# Reading a binder interface on serine/threonine kinase 19

A lone tryptophan, set in a strand, stands out in this site on serine/threonine kinase 19 from Mesangiospermae (the sequence may be one domain of the protein). The rest of the site mixes hydrophobic and charged side chains, and the starting design, a helical minibinder of 87 residues, lies against it.

Target: MFFEDYIKQLAMAVKNFVSGNQHDLQVFEWFKKHVLESKLDVSIDHQELCMLLSVGGEVKDADVTLLLNAGLLTRQMIDPNMYWFAIPNIGSVLKGLSQGRKELLSYLNRRKYKEMLLAPLEKKRLRLSALDMRFHLRDLIGSGHLKVMQTPSGMLVRISND

Starting design: MSELEEAVKEFKRKTGDPNAHLVLVFYDMVQDAVKEKGSEEAIDILREASDKVIELLRSVKPGDDAEEVIQRVAQIYLRARERIKSQ

Modelled complex:
């Protein structure tokens, strides 16, 4: 999911950052081919980054700077020898969180007793969130907005009245 | 109490952020994928992700942007889940 969005971000960076420098274009190709396709983690250390890039050719200090300036990597605050891969669309994940919370709460508020058994509730699909119902249930239970109680029919989820 | 739970509790204490519990919700999301896959590799992926999350949470200072930290936690766990599901 985020990996596909990252590939789109890389393509935009190449399109927007091209200065006519053939070496810079090669660095972006090395990054795609030798770093992204071989590593799916959210972070990479400097030595590993340079080693993977070097499969394509000679790596210069400016090549890592190029990737940083293109917005494909971010230097970690904790360890300057470590980089995060940039987070495409993370703002949309947090928007989906807010929308899914509202959708789930609205769904339960429309019911007569503002409650539903957990098992059938988990099977409901949310239209406005990329996160599934189970995620939002755990979120709202963890924050105290929903209560869970055991009944003879199973676990019951209810809106908390405070 | 697990090491992750302790790190989240301290993160909440330092920042006062009302969404600090989301760290554990993201962990549980990945744990669901681990249980479905049932492989040792999946378990290792979650352990690696959680170690990174714990380190990140412990580095947080009271003035730091808690929302940005939670965004990075989300990235770590969502990619871990993707790695597990792609096996």
């Amino acid at each position: 999911m985020f990996f596909e969005d990252y590939i789109k971000q890389l393509a935009m960076a190449v399109k927007n950052f091209v200065s006519g420098n053939q070496h810079d274009l090669q660095v972006f190709e090395w990054f795609k081919k030798h770093v992204l396709e071989s590593k799916l983690d959210v972070s990479i250390d400097h030595q590993e980054l340079c080693m993977l890039l070097s499969v394509g050719g000679e790596v210069k200090d400016a090549d890592v700077t190029l990737l940083l300036n293109a917005g494909l990597l971010t230097r970690q605050m904790i360890d300057p020898n470590m980089y995060w891969f940039a987070i495409p669309n993370i703002g949309s994940v947090l928007k989906g969180l807010s929308q899914g919370r509202k959708e789930l709460l609205s769904y339960l508020n429309r019911r007569k007793y503002k409650e539903m058994l957990l098992a059938p509730l988990e099977k409901k699909r949310l239209r406005l969130s990329a996160l599934d119902m189970r995620f939002h249930l755990r979120d709202l239970i963890g924050s105290g907005h929903l209560k869970v109680m055991q009944t003879p029919s199973g676990m019951l989820v209810r809106i908390s009245n405070d | 109490m697990s090491e992750l739970e302790e790190a989240v509790k301290e993160f909440k204490r330092k920042t006062g952020d009302p969404n600090a519990h989301l760290v554990l919700v993201f962990y549980d999301m990945v744990q669901d994928a681990v249980k479905e896959k049932g492989s040792e590799e999946a378990i290792d992926i979650l352990r690696e992700a959680s170690d990174k999350v714990i380190e990140l949470l412990r580095s947080v200072k009271p003035g730091d942007d808690a929302e940005e930290v939670i965004q990075r936690v989300a990235q770590i766990y969502l990619r871990a889940r993707e790695r597990i599901k792609s096996q």

All structures and effects on binding described here are computed predictions, not laboratory measurements. Each variant makes a swap in the binder and is compared with the reference, the best design so far, which at first is the starting design.

## V25I

Problem: V25, in the binder's helix 2, packs against the target's F135, R138 and D139. What does the extra carbon of V25I do?

Solution: The calculation disfavors it. I25 keeps F135 and R138 but leaves D139, and the binder's H21 stops packing against the target's D139, G142 and S143. The added bulk probably unsettles a close fit.

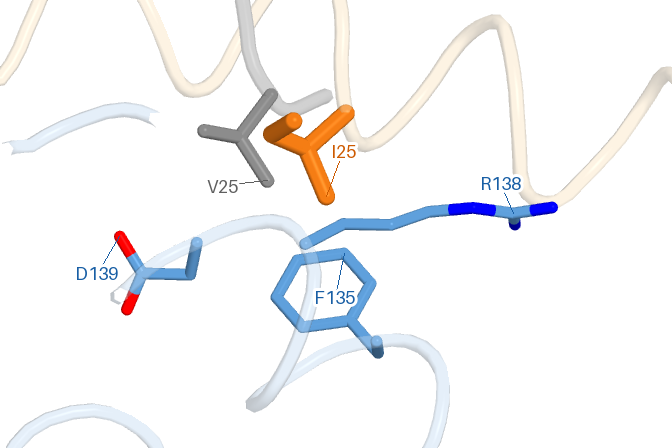
V25I beside the target's F135, R138 and D139, with the old side chain gray, the new one orange and target residues blue. In every panel, a dashed line is a polar contact in that particular model; the description keeps to bonds found in a majority of the models.

## Q71N

Problem: Q71, in the binder's helix 4, rests on the target's I90. Does shortening it with Q71N matter?

Solution: The calculation is indifferent, and the reference stays. N71 still reaches I90, so either amide seems adequate.

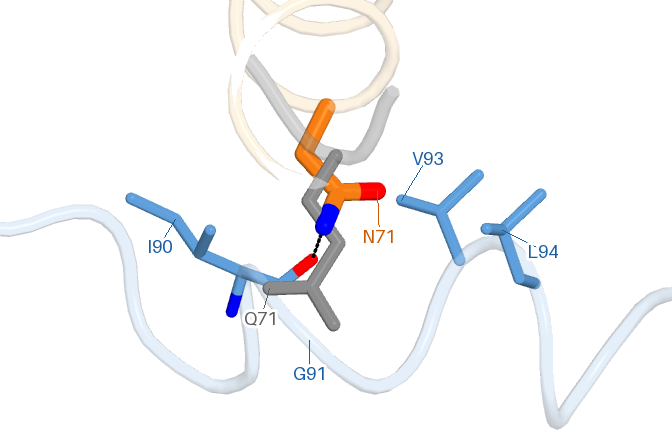
Q71N with the target's I90, G91, V93 and L94.

## Q75A

Problem: Q75, in helix 4, lies against the target's V42. What happens when Q75A trims it to a methyl group?

Solution: The variant comes out level with the reference and is not kept. A75 touches the target's I87 instead, while the backbone of the binder's D28 loses a hydrogen bond to the target's R138. Glutamine apparently contributes little in this setting.

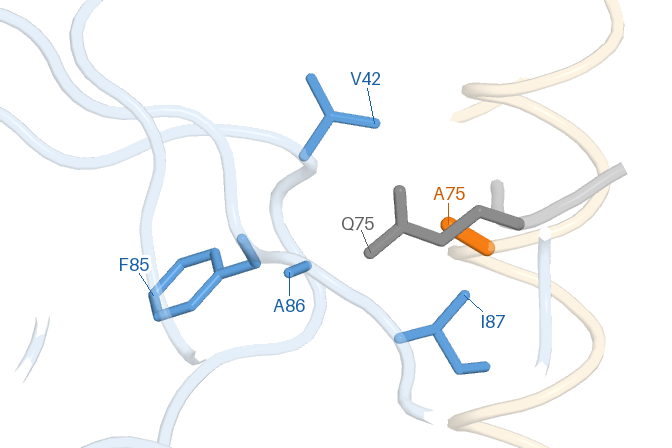
Q75A among the target's V42, F85, A86 and I87.

## D32Q

Problem: D32, in helix 2, forms salt bridges with the target's R134 and R138. How does the longer, neutral side chain of D32Q fare?

Solution: It is strongly disfavored by the calculation. The binder can no longer be placed with confidence, so no new contacts can be read. Aspartate's particular fit to the arginines probably matters, though this swap alters both charge and length.

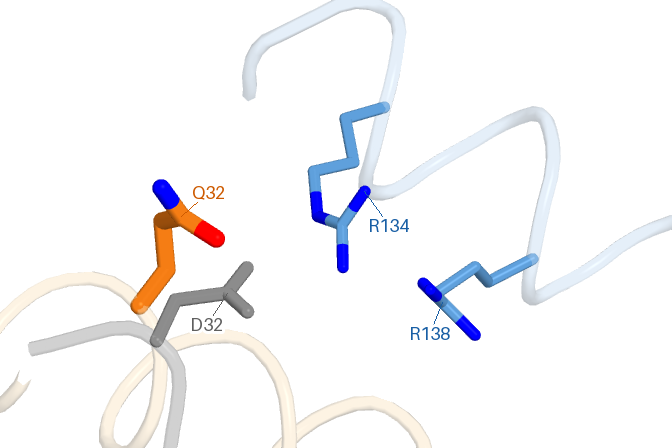
D32Q near the target's R134 and R138.

## E67T

Problem: E67, in helix 4, only grazes the target's L94. What follows from E67T?

Solution: The calculation has no preference, so glutamate stays. T67 makes no lasting contact with the target, but there was probably little to lose.

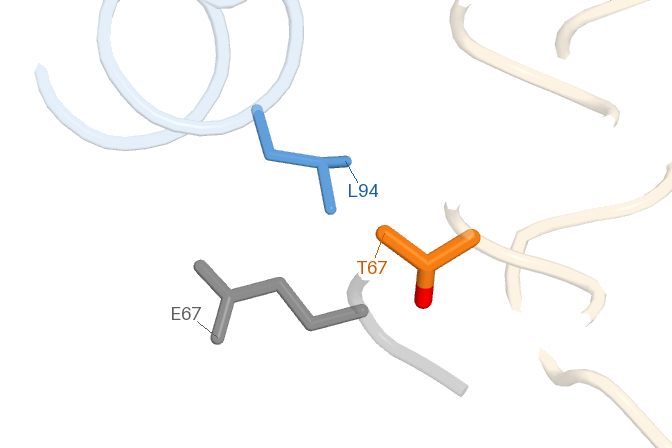
E67T near the target's L94.

## A20S

Problem: A20, in helix 2, has no persistent partner on the target. Does the hydroxyl added by A20S change anything?

Solution: The outcome is about the same, and the reference stands. S20 finds no partner either, which likely explains the tie.

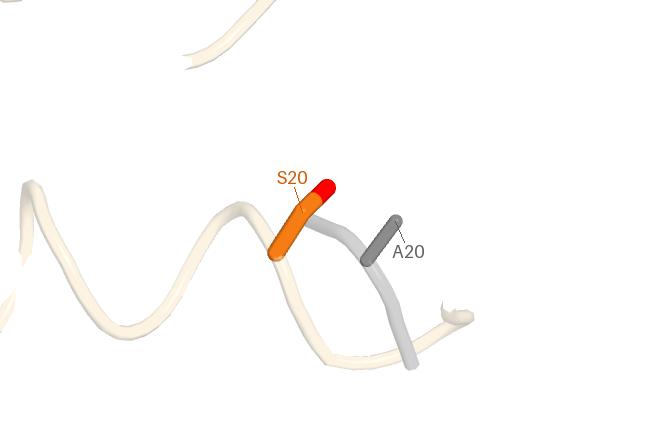
A20S, with no target residue close enough to be drawn.

## L22H

Problem: L22, in helix 2, packs against the target's L97, F135 and D139. What does L22H do by putting a polar ring here?

Solution: The calculation disfavors it heavily. H22 retains only L97, and the binder shifts: its F26 moves onto the target's L94 and L97, while its H21 loses both hydrogen bonding and packing with D139. Histidine is probably a poor match in shape and polarity for this largely hydrophobic spot.

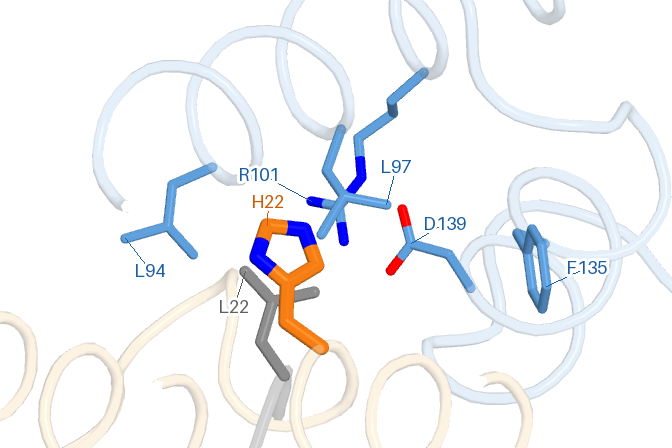
L22H among the target's L94, L97, R101, F135 and D139.

## E67D

Problem: E67D shortens the helix 4 glutamate that brushes the target's L94, keeping its charge. What is the effect?

Solution: The calculation sees little difference, and the swap is dropped. Like threonine, D67 has no stable target contact, suggesting that this position is peripheral.

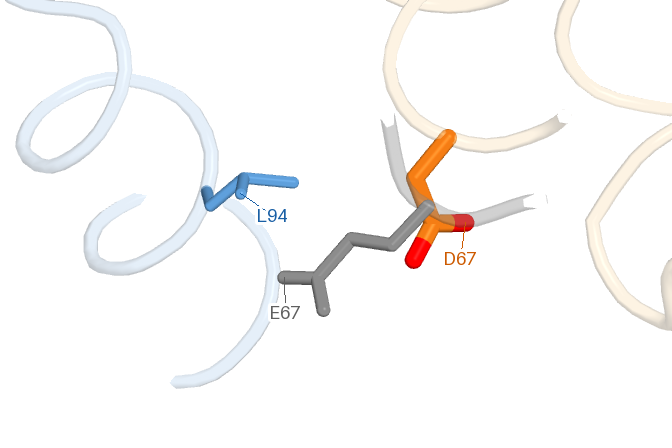
E67D near the target's L94.

## E48N

Problem: E48, in helix 3, makes no consistent contact with the target. How does the shorter, uncharged E48N compare?

Solution: It is neither favored nor disfavored, so the reference holds. N48 just brushes the target's L40, apparently too lightly to matter.

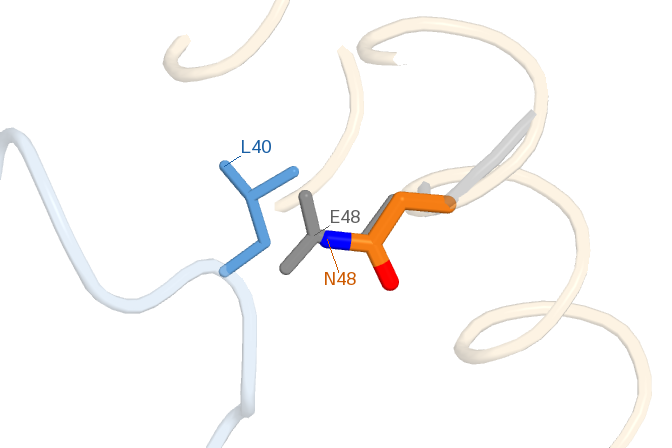
E48N near the target's L40, with the old binder laid onto the new pose.

## D32N

Problem: D32 pairs with the target's R134 and R138. What happens when D32N keeps its size but removes its charge?

Solution: This variant is disfavored by a wide margin. N32 packs against and hydrogen-bonds to R134 but cannot form a salt bridge. The binder's D28 takes up salt bridges with R134 and R138 while losing its backbone bond to R138. That does not compensate, so the charge seems to be needed at position 32 itself.

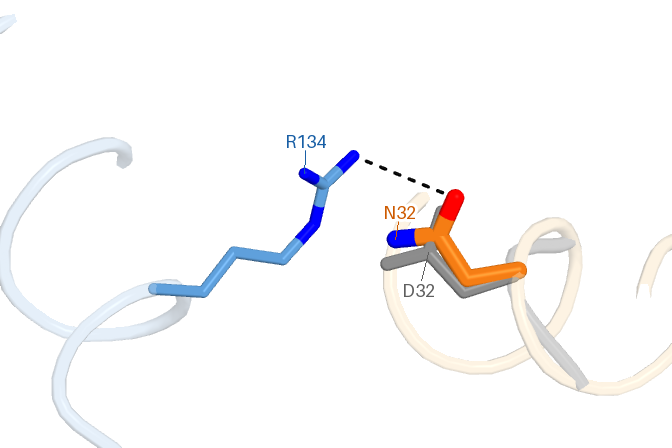
D32N beside the target's R134, with the old binder laid onto the new pose.

## D32E

Problem: D32E keeps the charge that meets the target's R134 and R138 and extends it by one carbon. How does that fare?

Solution: The calculation strongly disfavors it and finds no reliable placement for the binder. Taken together, glutamine, asparagine and glutamate suggest that the position needs both a negative charge and aspartate's short reach.

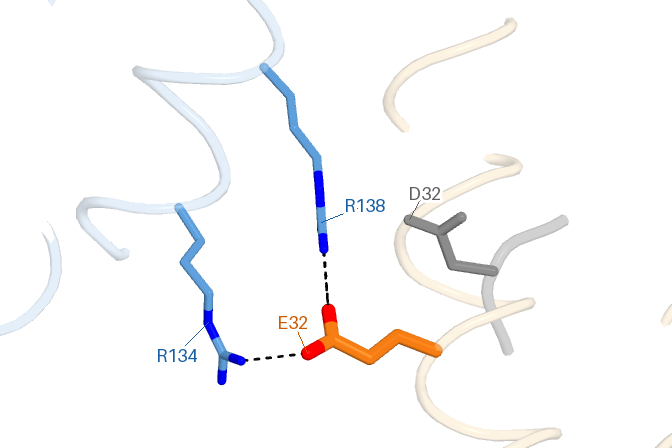
D32E near the target's R134 and R138.

## F26Y

Problem: F26, in helix 2, packs against the target's F135. What does the hydroxyl of F26Y bring?

Solution: The calculation treats the designs about equally, and phenylalanine stays. Y26 still meets F135, although the binder's Q71 loses the target's I90. Either aromatic ring appears to serve.

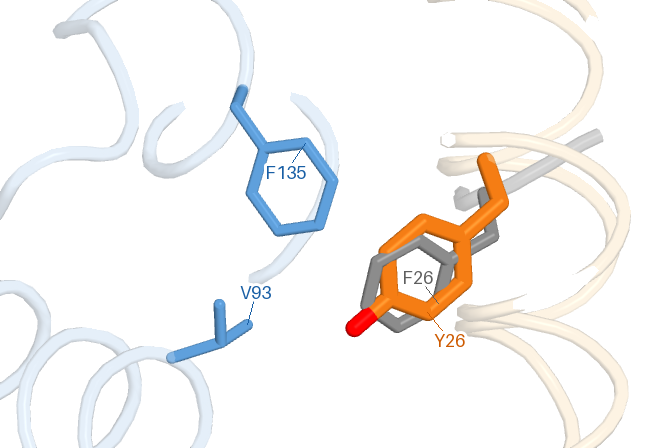
F26Y with the target's V93 and F135.

## E82L

Problem: E82, in helix 4, hydrogen-bonds to the backbone of the target's M1 and lies against its F3. What comes of exchanging acid for hydrocarbon in E82L?

Solution: The calculation strongly favors this variant, which becomes the reference. L82 packs against the target's I7 and L36. The binder's Q75 moves from the target's V42 to F85 and A86, hydrogen-bonding to the A86 backbone. In helix 2, L22 loses the target's F135 and D28 loses its backbone bond to R138. Leucine probably fills a hydrophobic patch where a charge would be costly to bury, reseating helix 4 as it does so.

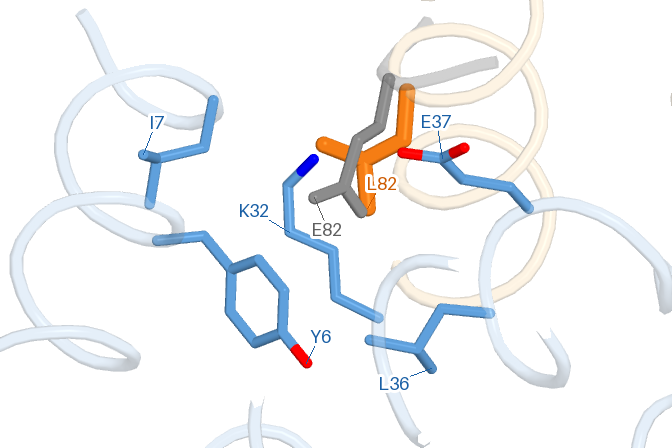
E82L among the target's Y6, I7, K32, L36 and E37, with the old binder laid onto the new pose.

## H21M

Problem: H21, in helix 2, hydrogen-bonds to the side chain and backbone of the target's D139 and packs against D139, G142 and S143. What does the flexible, nonpolar H21M do?

Solution: It is sharply disfavored by the calculation. M21 keeps G142 and S143 but loses D139. Nearby contacts rearrange: the binder's L22 trades the target's D139 for L97, and its F26 leaves F135. A new salt bridge from the binder's D28 to R138 does not make up the difference. Histidine's hydrogen bonds, which methionine cannot reproduce, probably hold this helix in position.

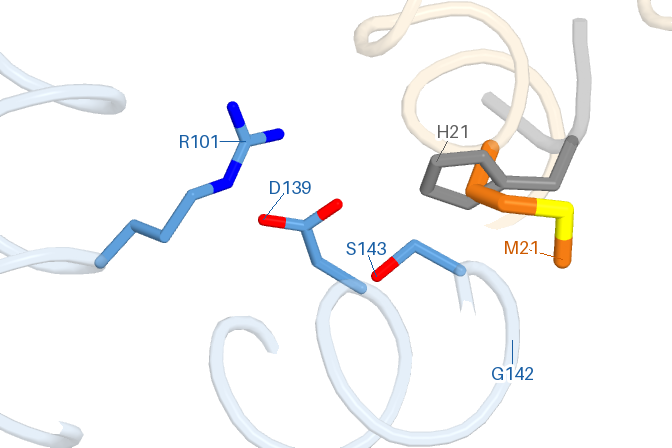
H21M with the target's R101, D139, G142 and S143.

## R81G

Problem: In the reference, R81 of helix 4 packs against the target's F3 and forms a salt bridge with its E4. What happens when R81G removes the side chain?

Solution: The swap is favored by the calculation and joins E82L in the new reference. G81 hardly meets F3, but the binder's K85 now packs there. In helix 2, M29 gains the target's R138 and D28 recovers its backbone bond to it. Glycine usually weakens a helix and here gives up a salt bridge, so the gain may come from letting the rest of the binder settle.

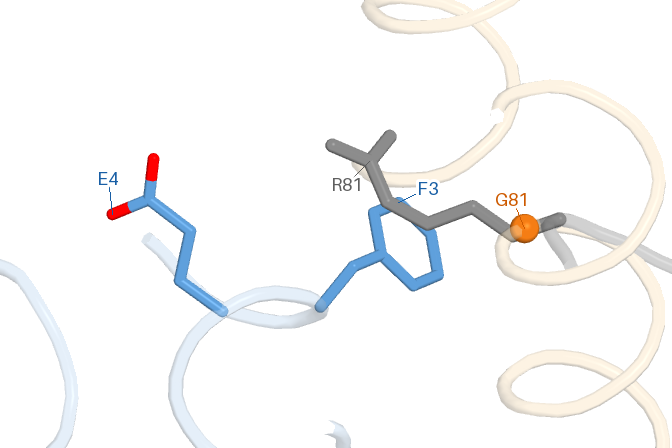
R81G beside the target's F3 and E4.

## D28E

Problem: D28, in helix 2, packs against the target's R138 and hydrogen-bonds to it through its own backbone. Does the longer reach of D28E matter?

Solution: The calculation calls it a tie, and aspartate stays. E28 keeps those contacts and adds a salt bridge to R138. The contacts do not explain why this brings no predicted gain.

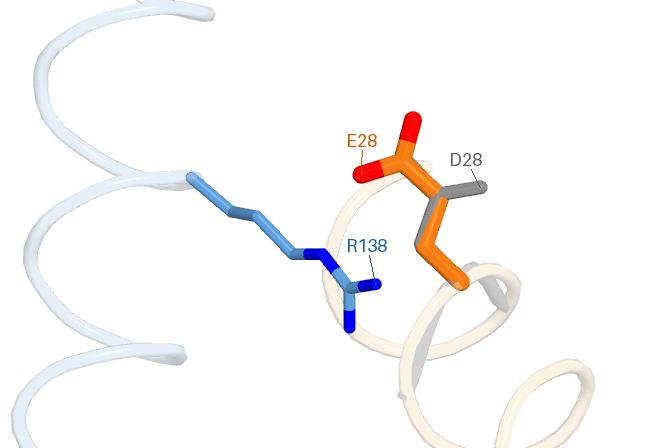
D28E beside the target's R138.

## R72L

Problem: R72, in helix 4, packs against the target's V42 and W84 and hydrogen-bonds to the backbone of its F85. How does the hydrophobic R72L compare?

Solution: The calculation disfavors it. L72 preserves the packing but not the hydrogen bond, and the binder's R83 loses its packing on the target's S38. Arginine probably suits this spot because its stem can lie against the tryptophan while its tip reaches the backbone.

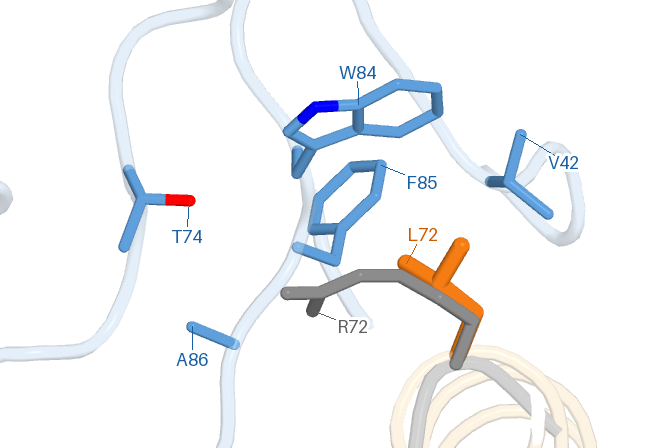
R72L among the target's V42, T74, W84, F85 and A86.

## H21R

Problem: H21 hydrogen-bonds to the target's D139 and packs against D139, G142 and S143. What does the long, positive side chain of H21R do?

Solution: The variant is strongly disfavored. R21 forms no salt bridge with D139, instead bonding to the G142 backbone and packing against G142 and S143. The binder's L22 again trades D139 for L97, and its D28 loses the backbone bond to R138. As with methionine, the likely cause is the loss of histidine's compact fit to D139.

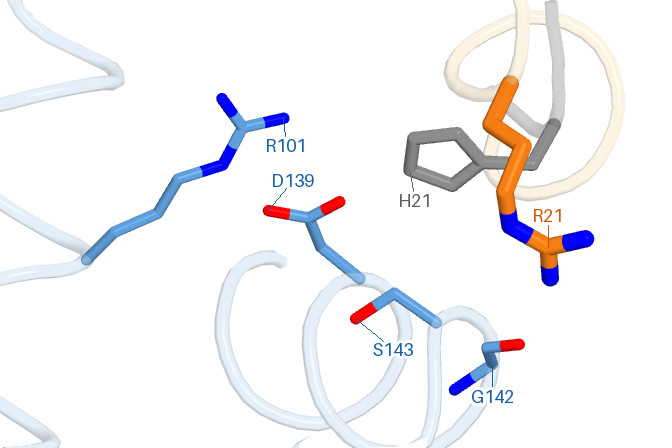
H21R with the target's R101, D139, G142 and S143.

## The resulting design

The best design overall is R81G+E82L, which the calculation favors over the start by a large margin, with a confidently predicted interface.

Final design: MSELEEAVKEFKRKTGDPNAHLVLVFYDMVQDAVKEKGSEEAIDILREASDKVIELLRSVKPGDDAEEVIQRVAQIYLRAGLRIKSQ

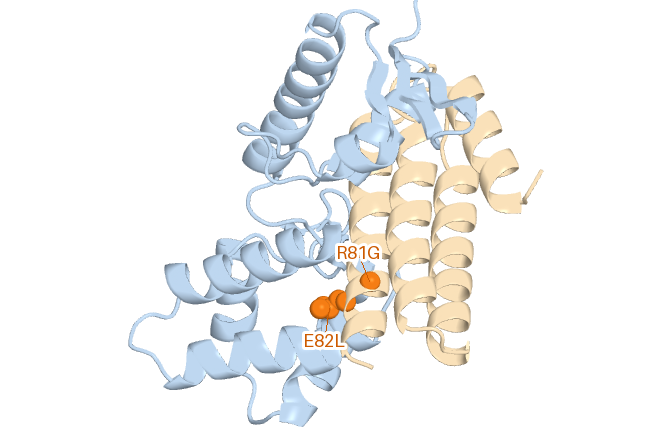
The whole final complex, with the target pale blue, the binder pale orange and the side chains that differ from the start as orange spheres.

## What this target wants

On the binder's helix 2, the predictions favor close matches in shape and chemistry: histidine at 21 to hydrogen-bond with the target's D139, leucine at 22 and valine at 25 against its F135, and aspartate at 32 for its R134 and R138. Either phenylalanine or tyrosine serves at 26, and either acid at 28.

On helix 4, they favor leucine at 82 for the patch around the target's I7 and L36, glycine over arginine at 81, and arginine at 72 to combine packing on the target's W84 with a bond to the F85 backbone. Binder positions 20, 48, 67, 71 and 75 tolerate the swaps tried on the starting design, although Q75 is more engaged in the final one.

The predictions argue against neutralizing or lengthening D32, replacing H21 with a long side chain, enlarging V25, putting a polar ring at 22 or removing the polar tip at 72. They also caution against judging by salt bridges alone, since adding one at 28 changes little and the variant that gives one up at 81 is favored.